Mutations at the Interface between a Nanobody and an Archaeal Thioredoxin

The target was thioredoxin from Archaea, and the binder was a nanobody; residues are numbered sequentially along each chain.

Target sequence: MERLTGADFDGTKLSRDGTLAVTFSAKWCPYCRDFMAKFKTAELSVEKAMGDVTDEESALWDDFKLEVVPTLVLFRDGEAVWRRDGARHVGLNGADIDALRAAL

Starting nanobody sequence: QVQLQESGGGLVQAGGSLRLSCAASGRTDIIELVGWFRQAPGTEREFVAAILWSSGSAYYADSVKGRFTISIDKAKNTVYLQMNSLKPEDTAVYYCAAIDKDGPTMRLQYWGQGTQVTVSS

Predicted starting complex, target first:
Amino acid sequence: MERLTGADFDGTKLSRDGTLAVTFSAKWCPYCRDFMAKFKTAELSVEKAMGDVTDEESALWDDFKLEVVPTLVLFRDGEAVWRRDGARHVGLNGADIDALRAAL
Amino acid sequence: QVQLQESGGGLVQAGGSLRLSCAASGRTDIIELVGWFRQAPGTEREFVAAILWSSGSAYYADSVKGRFTISIDKAKNTVYLQMNSLKPEDTAVYYCAAIDKDGPTMRLQYWGQGTQVTVSS
């Protein structure tokens, strides 16, 4: 699974065509670790990536107005077109992956 | 308002052990999570281990699993990192950091000043 950082974005725009499902995730976050295990093995018709926000100084925190991680975002041709924020103290789960599939 | 102070760093031979402490003071009732991070010169800061304050659930970076143990003594408001089977590549400044459970974001907010760990071969 590809790792993306702030260098891969201009604001909220990703410099690539096609459809990409990105989970914004921090390595210190237990909810991210739990969700990433599910996300990595999930069967999706689109490519998957991790948006790494382990660094508290990453521009991604501000650019995407991240308050909770994990946060799942669908990109089409570089544009964020669908978003699911994790619930504080809970994160994301398989139902959120099902919601992503419904948005594809 | 949480203050964090690391201690317990030092020089140790490869294969040895060291125990780091992260003493929290101030509004310790708001702590959700405490994490340990490390940074060697010329490298990015890297995640080592974290513990949820309420449950004691612990998480580790792959590079330290089986060698390091994070624990908490709530009575002393102190988080420990027991480091066993130390290797020269564990040499770094070790920092603890904390998340406020009621803060506006999950972004790491409180940091200690760091304690040096040096592992000689």

Nothing here was measured in a laboratory: the structures were computed, and the effect of each mutation was called from how favorably a structure prediction model judged the interface.

The first variant carried R107D, in CDR3, and against the starting design, which served as the parent, it was predicted to be far weaker. In the parent, the R107 side chain formed a salt bridge with target D62, hydrogen-bonded to the backbone of target E56, and packed against E56 and W61. With aspartate there, the model settled on no reliable placement of the binder, so no new contacts can be described. The likely reason is charge: the mutation put a negative side chain where the target is itself acidic. The parent was kept.

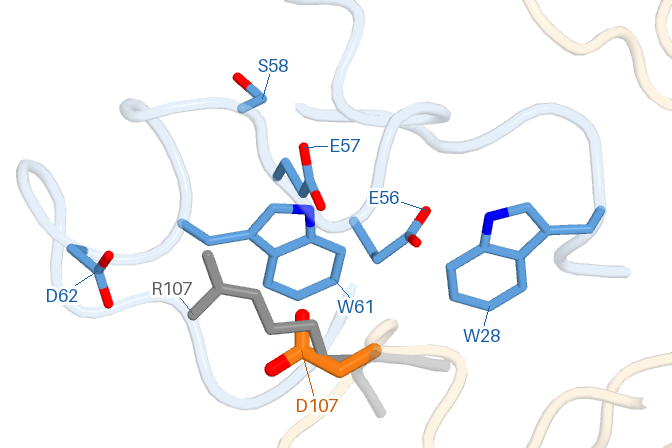
Close-up of R107D laid onto the parent's pose, with the old side chain in gray, the new one in orange, and target residues W28, E56, E57, S58, W61 and D62 in blue. Each close-up shows one of several predicted models, with close polar atoms joined by dashes; only those that persist from model to model count as bonds in the text.

The next variant combined L52I, in CDR2, with G103R, in CDR3. For this pair, predicted binding to the target was higher than for the parent. Residue 52 packed against target P30 both as leucine and as isoleucine, and residue 103 kept its backbone hydrogen bond to target R88 after the glycine became arginine. The one recorded gain lay elsewhere, where binder M106 now also packed against target C29. The two mutations were made together, so the predicted improvement cannot be assigned to either, and the contacts explain it only in part. Both were carried forward into the new parent.

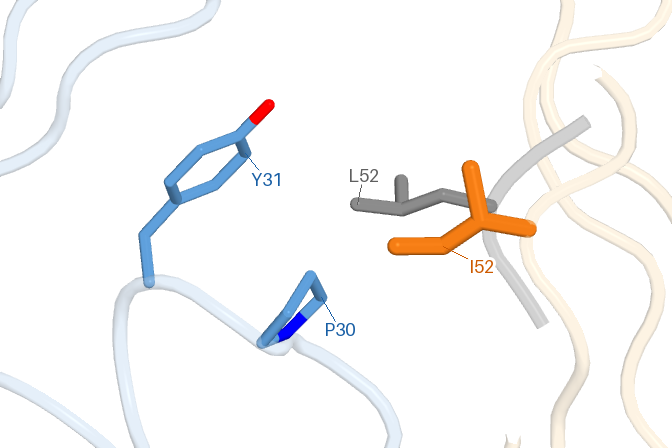
Close-up of L52I, with target residues P30 and Y31 drawn.

E32S changed a CDR1 residue, and binding was predicted to deteriorate badly. In the parent, E32 formed a salt bridge with target R88. Serine is shorter and uncharged, and it made no lasting contact with the target; the backbone hydrogen bond from binder K101 to target H89 disappeared as well. The loss of a negative charge facing R88 probably accounts for much of the effect. The parent was unchanged.

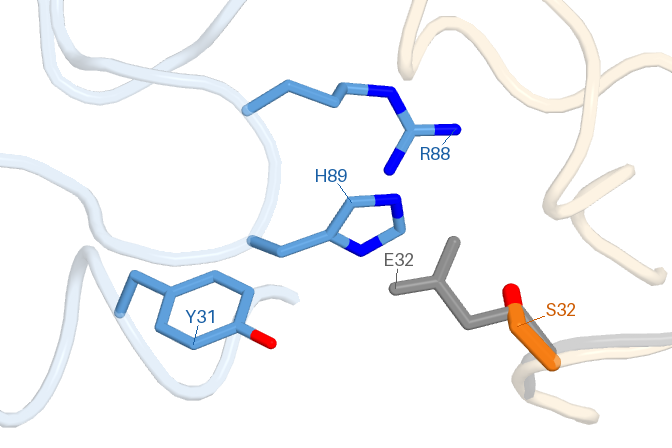
Close-up of E32S, with target residues Y31, R88 and H89 drawn.

In the D100Q variant, which altered CDR3, recognition of the target was predicted to be poorer than in the parent. D100 had been hydrogen-bonded to target R88 through its backbone, and glutamine at this position kept that bond. The mutation removed a negative charge and lengthened the side chain, but neither side chain was seen to touch the target, so the modelled contacts do not explain the decline. Aspartate was retained.

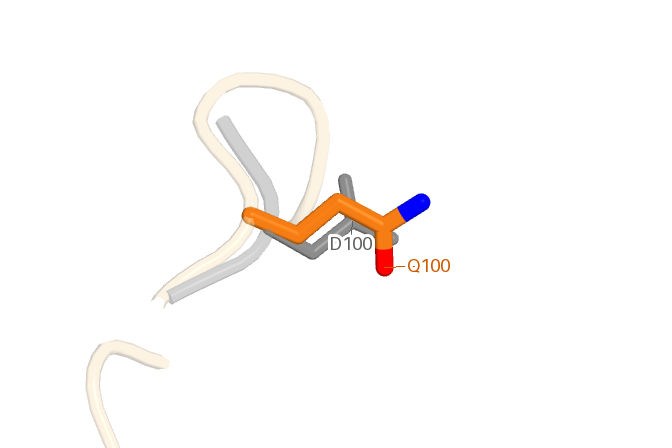
Close-up of D100Q, with no target residue close enough to be drawn.

E32D returned to the CDR1 position already tried as serine. Compared with the parent, the binder carrying it showed a predicted loss of affinity for the target, though not one described as large. Aspartate has the same charge as glutamate and preserved the salt bridge with target R88, but its side chain is shorter. Elsewhere, binder M106 no longer packed against target Y31. Together with E32S, this suggests that the negative charge matters at position 32 and that the length of glutamate suits the site better. E32 stayed in the parent.

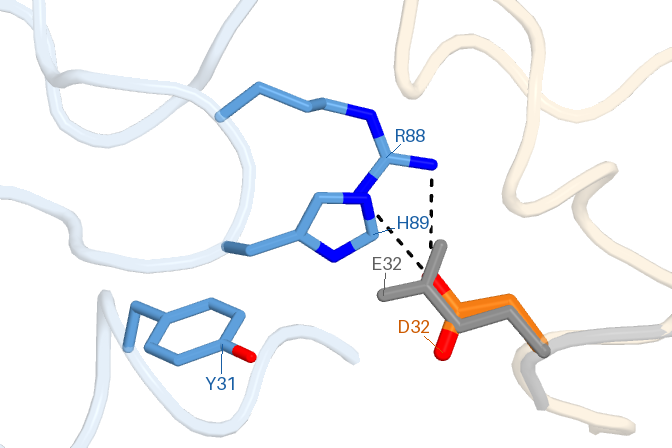
Close-up of E32D, with target residues Y31, R88 and H89 drawn.

With R107G, again at the CDR3 arginine, binding was expected to fall far below that of the parent. The salt bridge with target D62, the hydrogen bond to the backbone of E56, and the packing against E56 and W61 were all lost, leaving glycine with only a slight contact to target W28. The damage extended further: binder E32 lost its salt bridge with R88, D100 its backbone hydrogen bond to R88, and T105 its packing against E67. Glycine has no side chain with which to replace the charge or the bulk of arginine, which probably explains the drop. The parent again stood.

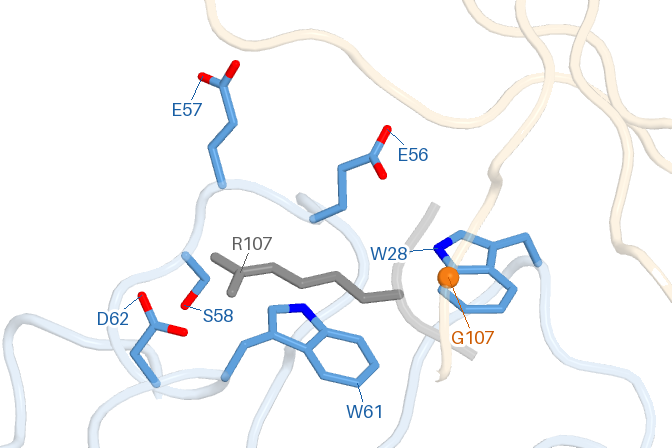
Close-up of R107G, with target residues W28, E56, E57, S58, W61 and D62 drawn.

P104R, also in CDR3, was predicted to be stronger than the parent. The proline had made only slight contact with target E67, V68 and R88. Arginine packed against E67 and V68, formed a salt bridge with E67, and added a backbone hydrogen bond to R88. A long, positively charged side chain beside an acidic target residue is a plausible source of the gain. P104R was carried forward.

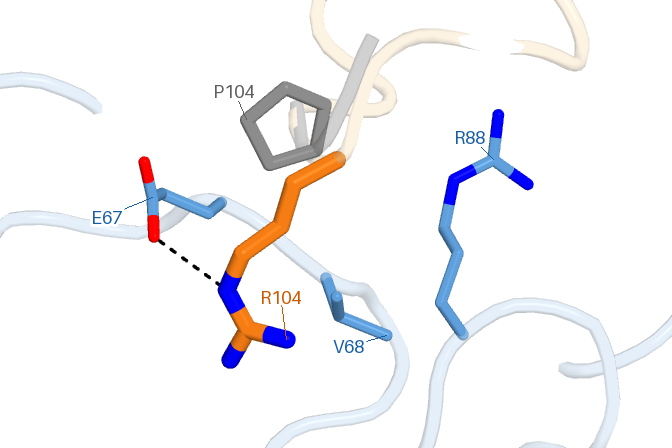
Close-up of P104R, with target residues E67, V68 and R88 drawn.

The same position was then changed again, by R104W, and predicted binding to the target was far lower. Tryptophan still packed against target E67, but the salt bridge with E67, the packing against V68 and the backbone hydrogen bond to R88 were gone. Binder T105 gained a hydrogen bond to the backbone of E67 and W111 gained one to E56, while R45 lost its salt bridge with E56. The new bonds evidently did not compensate in the model. Tryptophan is large but uncharged, so it could not answer the charge of E67 as arginine had. R104 was kept.

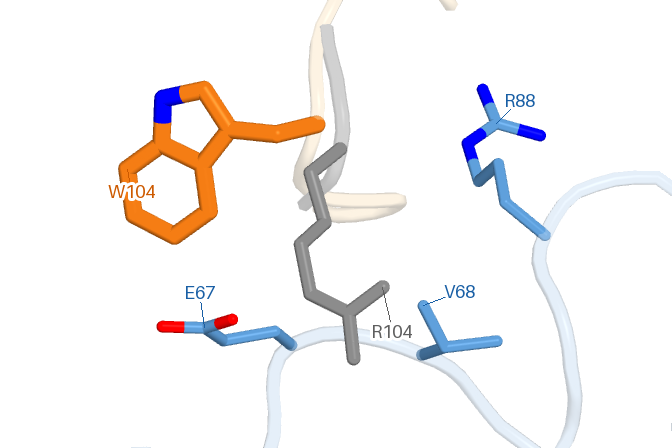
Close-up of R104W, with target residues E67, V68 and R88 drawn.

L33I, in CDR1, was a change between two hydrophobic side chains of equal size, and binding was predicted to deteriorate. Isoleucine packed against target P30 just as leucine had. The losses were elsewhere: the salt bridge between binder E44 and target R3, the packing of R104 against V68, and the packing of R107 against E56. Why so mild a substitution should accompany these changes is not clear from the contacts. The parent kept L33.

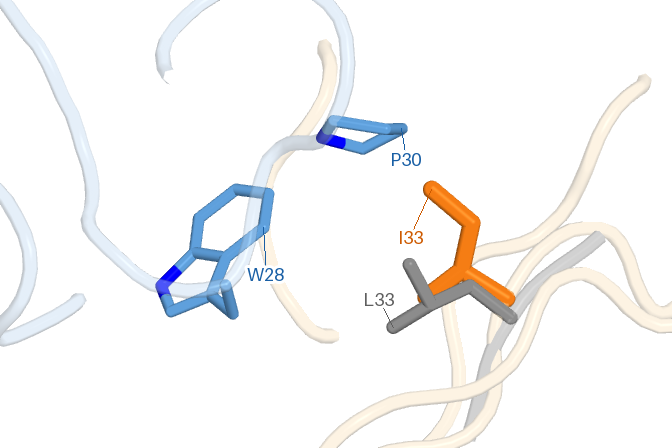
Close-up of L33I, with target residues W28 and P30 drawn.

The next variant joined A50G, in CDR2, to R103P, in CDR3, and its recognition of the target was predicted to be much poorer than the parent's. A50 had touched target W28 only lightly, and glycine made no lasting contact. At position 103, the backbone hydrogen bond to target R88 was reduced to a slight contact. Binder E32 gained packing against H89, D102 a backbone hydrogen bond to R88, and W111 a hydrogen bond to E56. Against these stood the loss of the salt bridge from E44 to R3, the backbone hydrogen bond from K101 to H89, and the packing of R104 against E67. The losses are consistent with the predicted decline, but the two mutations cannot be separated. Neither was kept.

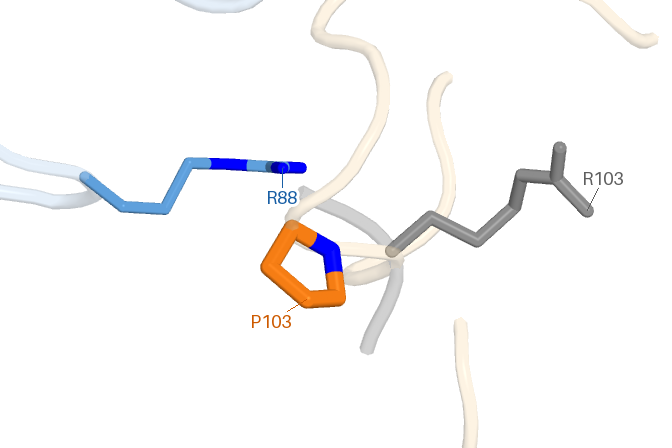
Close-up of R103P, with target residue R88 drawn.

I99L exchanged one hydrophobic CDR3 residue for another of the same size, and the binder carrying it showed a predicted gain in affinity over the parent. Both side chains packed against target W28, and no other contact was recorded as changing. Leucine may simply fit against the tryptophan better, but the contacts do not show why. L99 became part of the new parent.

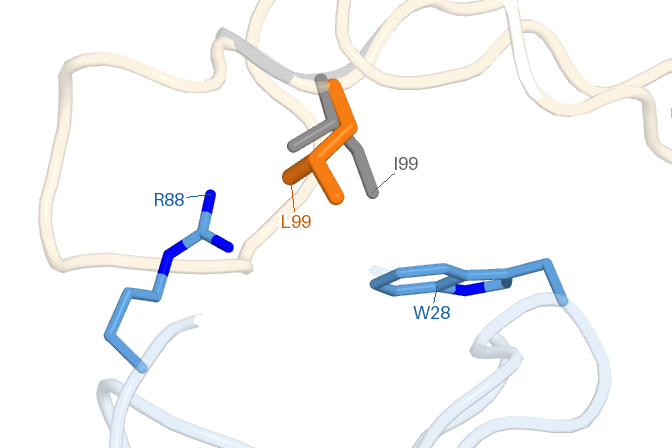
Close-up of I99L, with target residues W28 and R88 drawn.

With L99D at that same position, binding to the target was expected to decrease greatly relative to the parent. The packing against target W28 was lost, and aspartate made only slight contact with R88. Binder E32 gained a hydrogen bond to H89, but L33 no longer packed against P30, and R104 lost both its packing against V68 and its backbone hydrogen bond to R88. A charged side chain is a poor substitute for a hydrophobic one against an aromatic ring, which probably underlies the result. L99 remained.

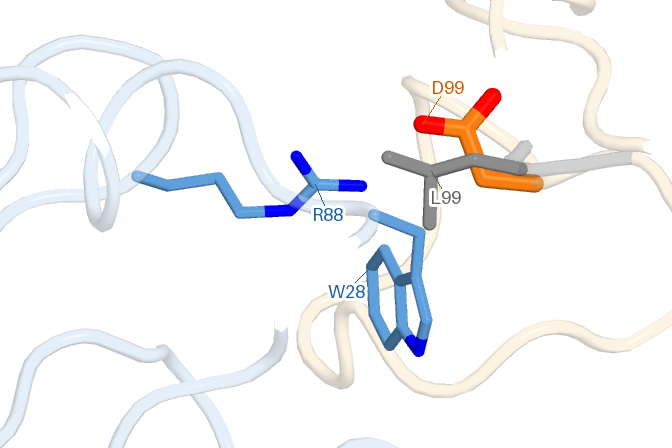
Close-up of L99D, with target residues W28 and R88 drawn.

Y59D, in CDR2, and M106W, in CDR3, were tested together, and the double variant was predicted to be far weaker than the parent. Y59 had packed against target W28, P30 and R33 and hydrogen-bonded to the backbone of W28; aspartate kept only the packing against R33, to which it added a salt bridge. M106 had packed against W28, C29, Y31, V68, V69 and R88. Tryptophan packed against Y31 and H89 instead, although the backbone-to-backbone hydrogen bond with E67 survived. Contacts from binder E32 and D100 to R88, and from L33 to P30, were also lost. Much hydrophobic contact was given up for one salt bridge, but the share of each mutation is unknown. The parent was retained.

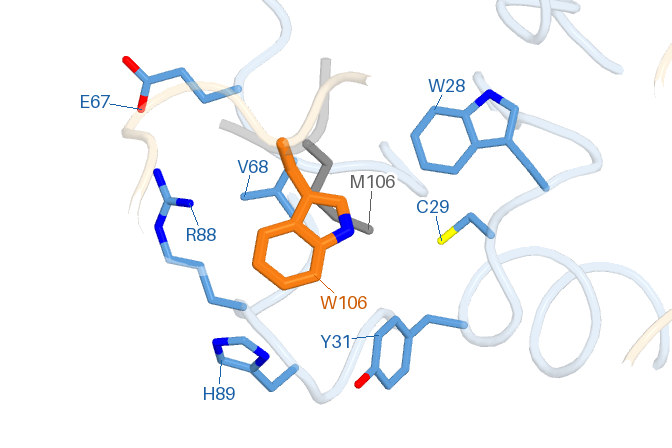
Close-up of M106W, with target residues W28, C29, Y31, E67, V68, R88 and H89 drawn.

For K101R, in CDR3, predicted binding was steady, about equal to the parent's. Lysine had met target H89 through a backbone hydrogen bond, and arginine did the same. Since the positive charge was also conserved, little change is unsurprising. The parent kept K101.

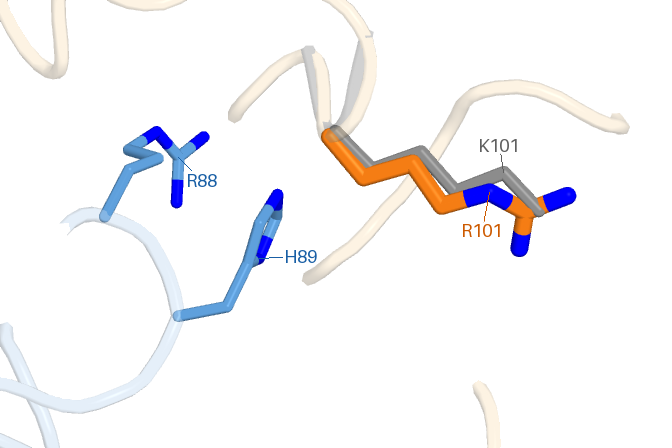
Close-up of K101R, with target residues R88 and H89 drawn.

A50L placed a larger hydrophobic side chain in CDR2, and binding was predicted to deteriorate. Where alanine had touched target W28 lightly, leucine packed against it. At the same time, binder Y59 lost its hydrogen bond to the backbone of W28 and its packing against W28 and P30. The added bulk may have displaced the tyrosine, trading one set of contacts for another. A50 was kept.

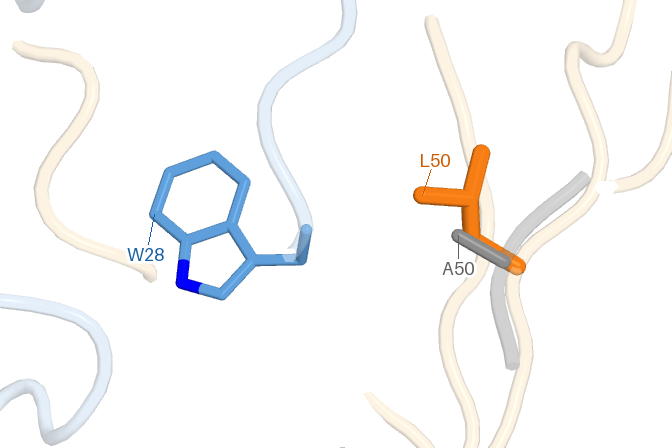
Close-up of A50L, with target residue W28 drawn.

In the Y59L variant, also in CDR2, recognition of the target was predicted to be about equal to that of the parent. Leucine gave up the tyrosine's packing against W28 and its hydrogen bond to the W28 backbone, but still packed against P30 and R33. The retained hydrophobic contact may have been enough to keep predicted binding level. The parent kept Y59.

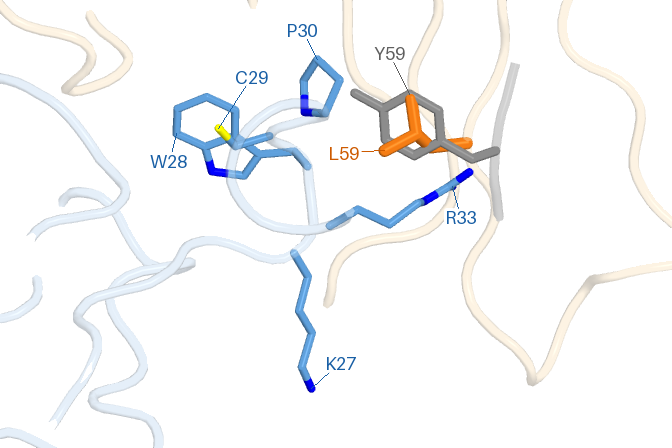
Close-up of Y59L, with target residues K27, W28, C29, P30 and R33 drawn.

The best design overall was therefore the parent that emerged from I99L, carrying L52I, G103R, P104R and I99L. It was predicted to bind far more strongly than the starting nanobody.

Final nanobody sequence: QVQLQESGGGLVQAGGSLRLSCAASGRTDIIELVGWFRQAPGTEREFVAAIIWSSGSAYYADSVKGRFTISIDKAKNTVYLQMNSLKPEDTAVYYCAALDKDRRTMRLQYWGQGTQVTVSS

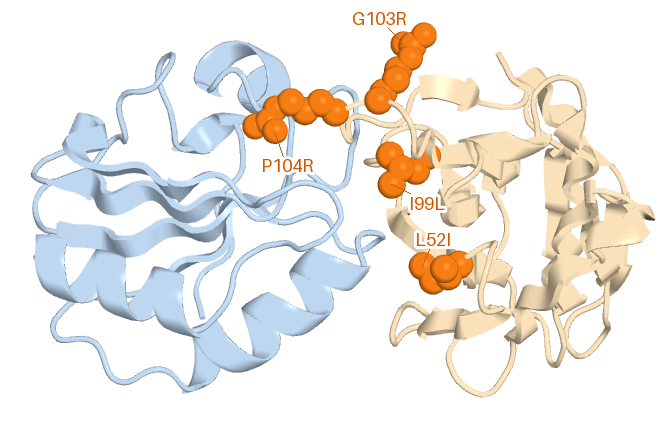
The whole final complex, with the target in pale blue, the binder in pale orange, and the side chains that differ from the start shown as orange spheres.

Taken together, the predictions favor a binder that matches charge at the edges of this site and offers hydrophobic side chains to W28 and P30. Position 107 calls for arginine, facing D62 and E56; both an acid and glycine were predicted to be costly. Position 104 also favors arginine, beside E67, over proline or tryptophan. Position 32 wants an acid opposite R88, with glutamate preferred to aspartate. At position 99, against W28, leucine was favored over isoleucine, and aspartate should be avoided. Leucine is likewise preferred at position 33, against P30, and aspartate at position 100, though the contacts explain neither preference. Position 50 is better left as alanine than enlarged to leucine. Positions 59 and 101 tolerate leucine and arginine respectively. Less is certain where mutations came together: isoleucine at 52 and arginine at 103 were favored as a pair, while proline at 103, glycine at 50, aspartate at 59 and tryptophan at 106 appeared only in unfavorable combinations, and are best treated with caution.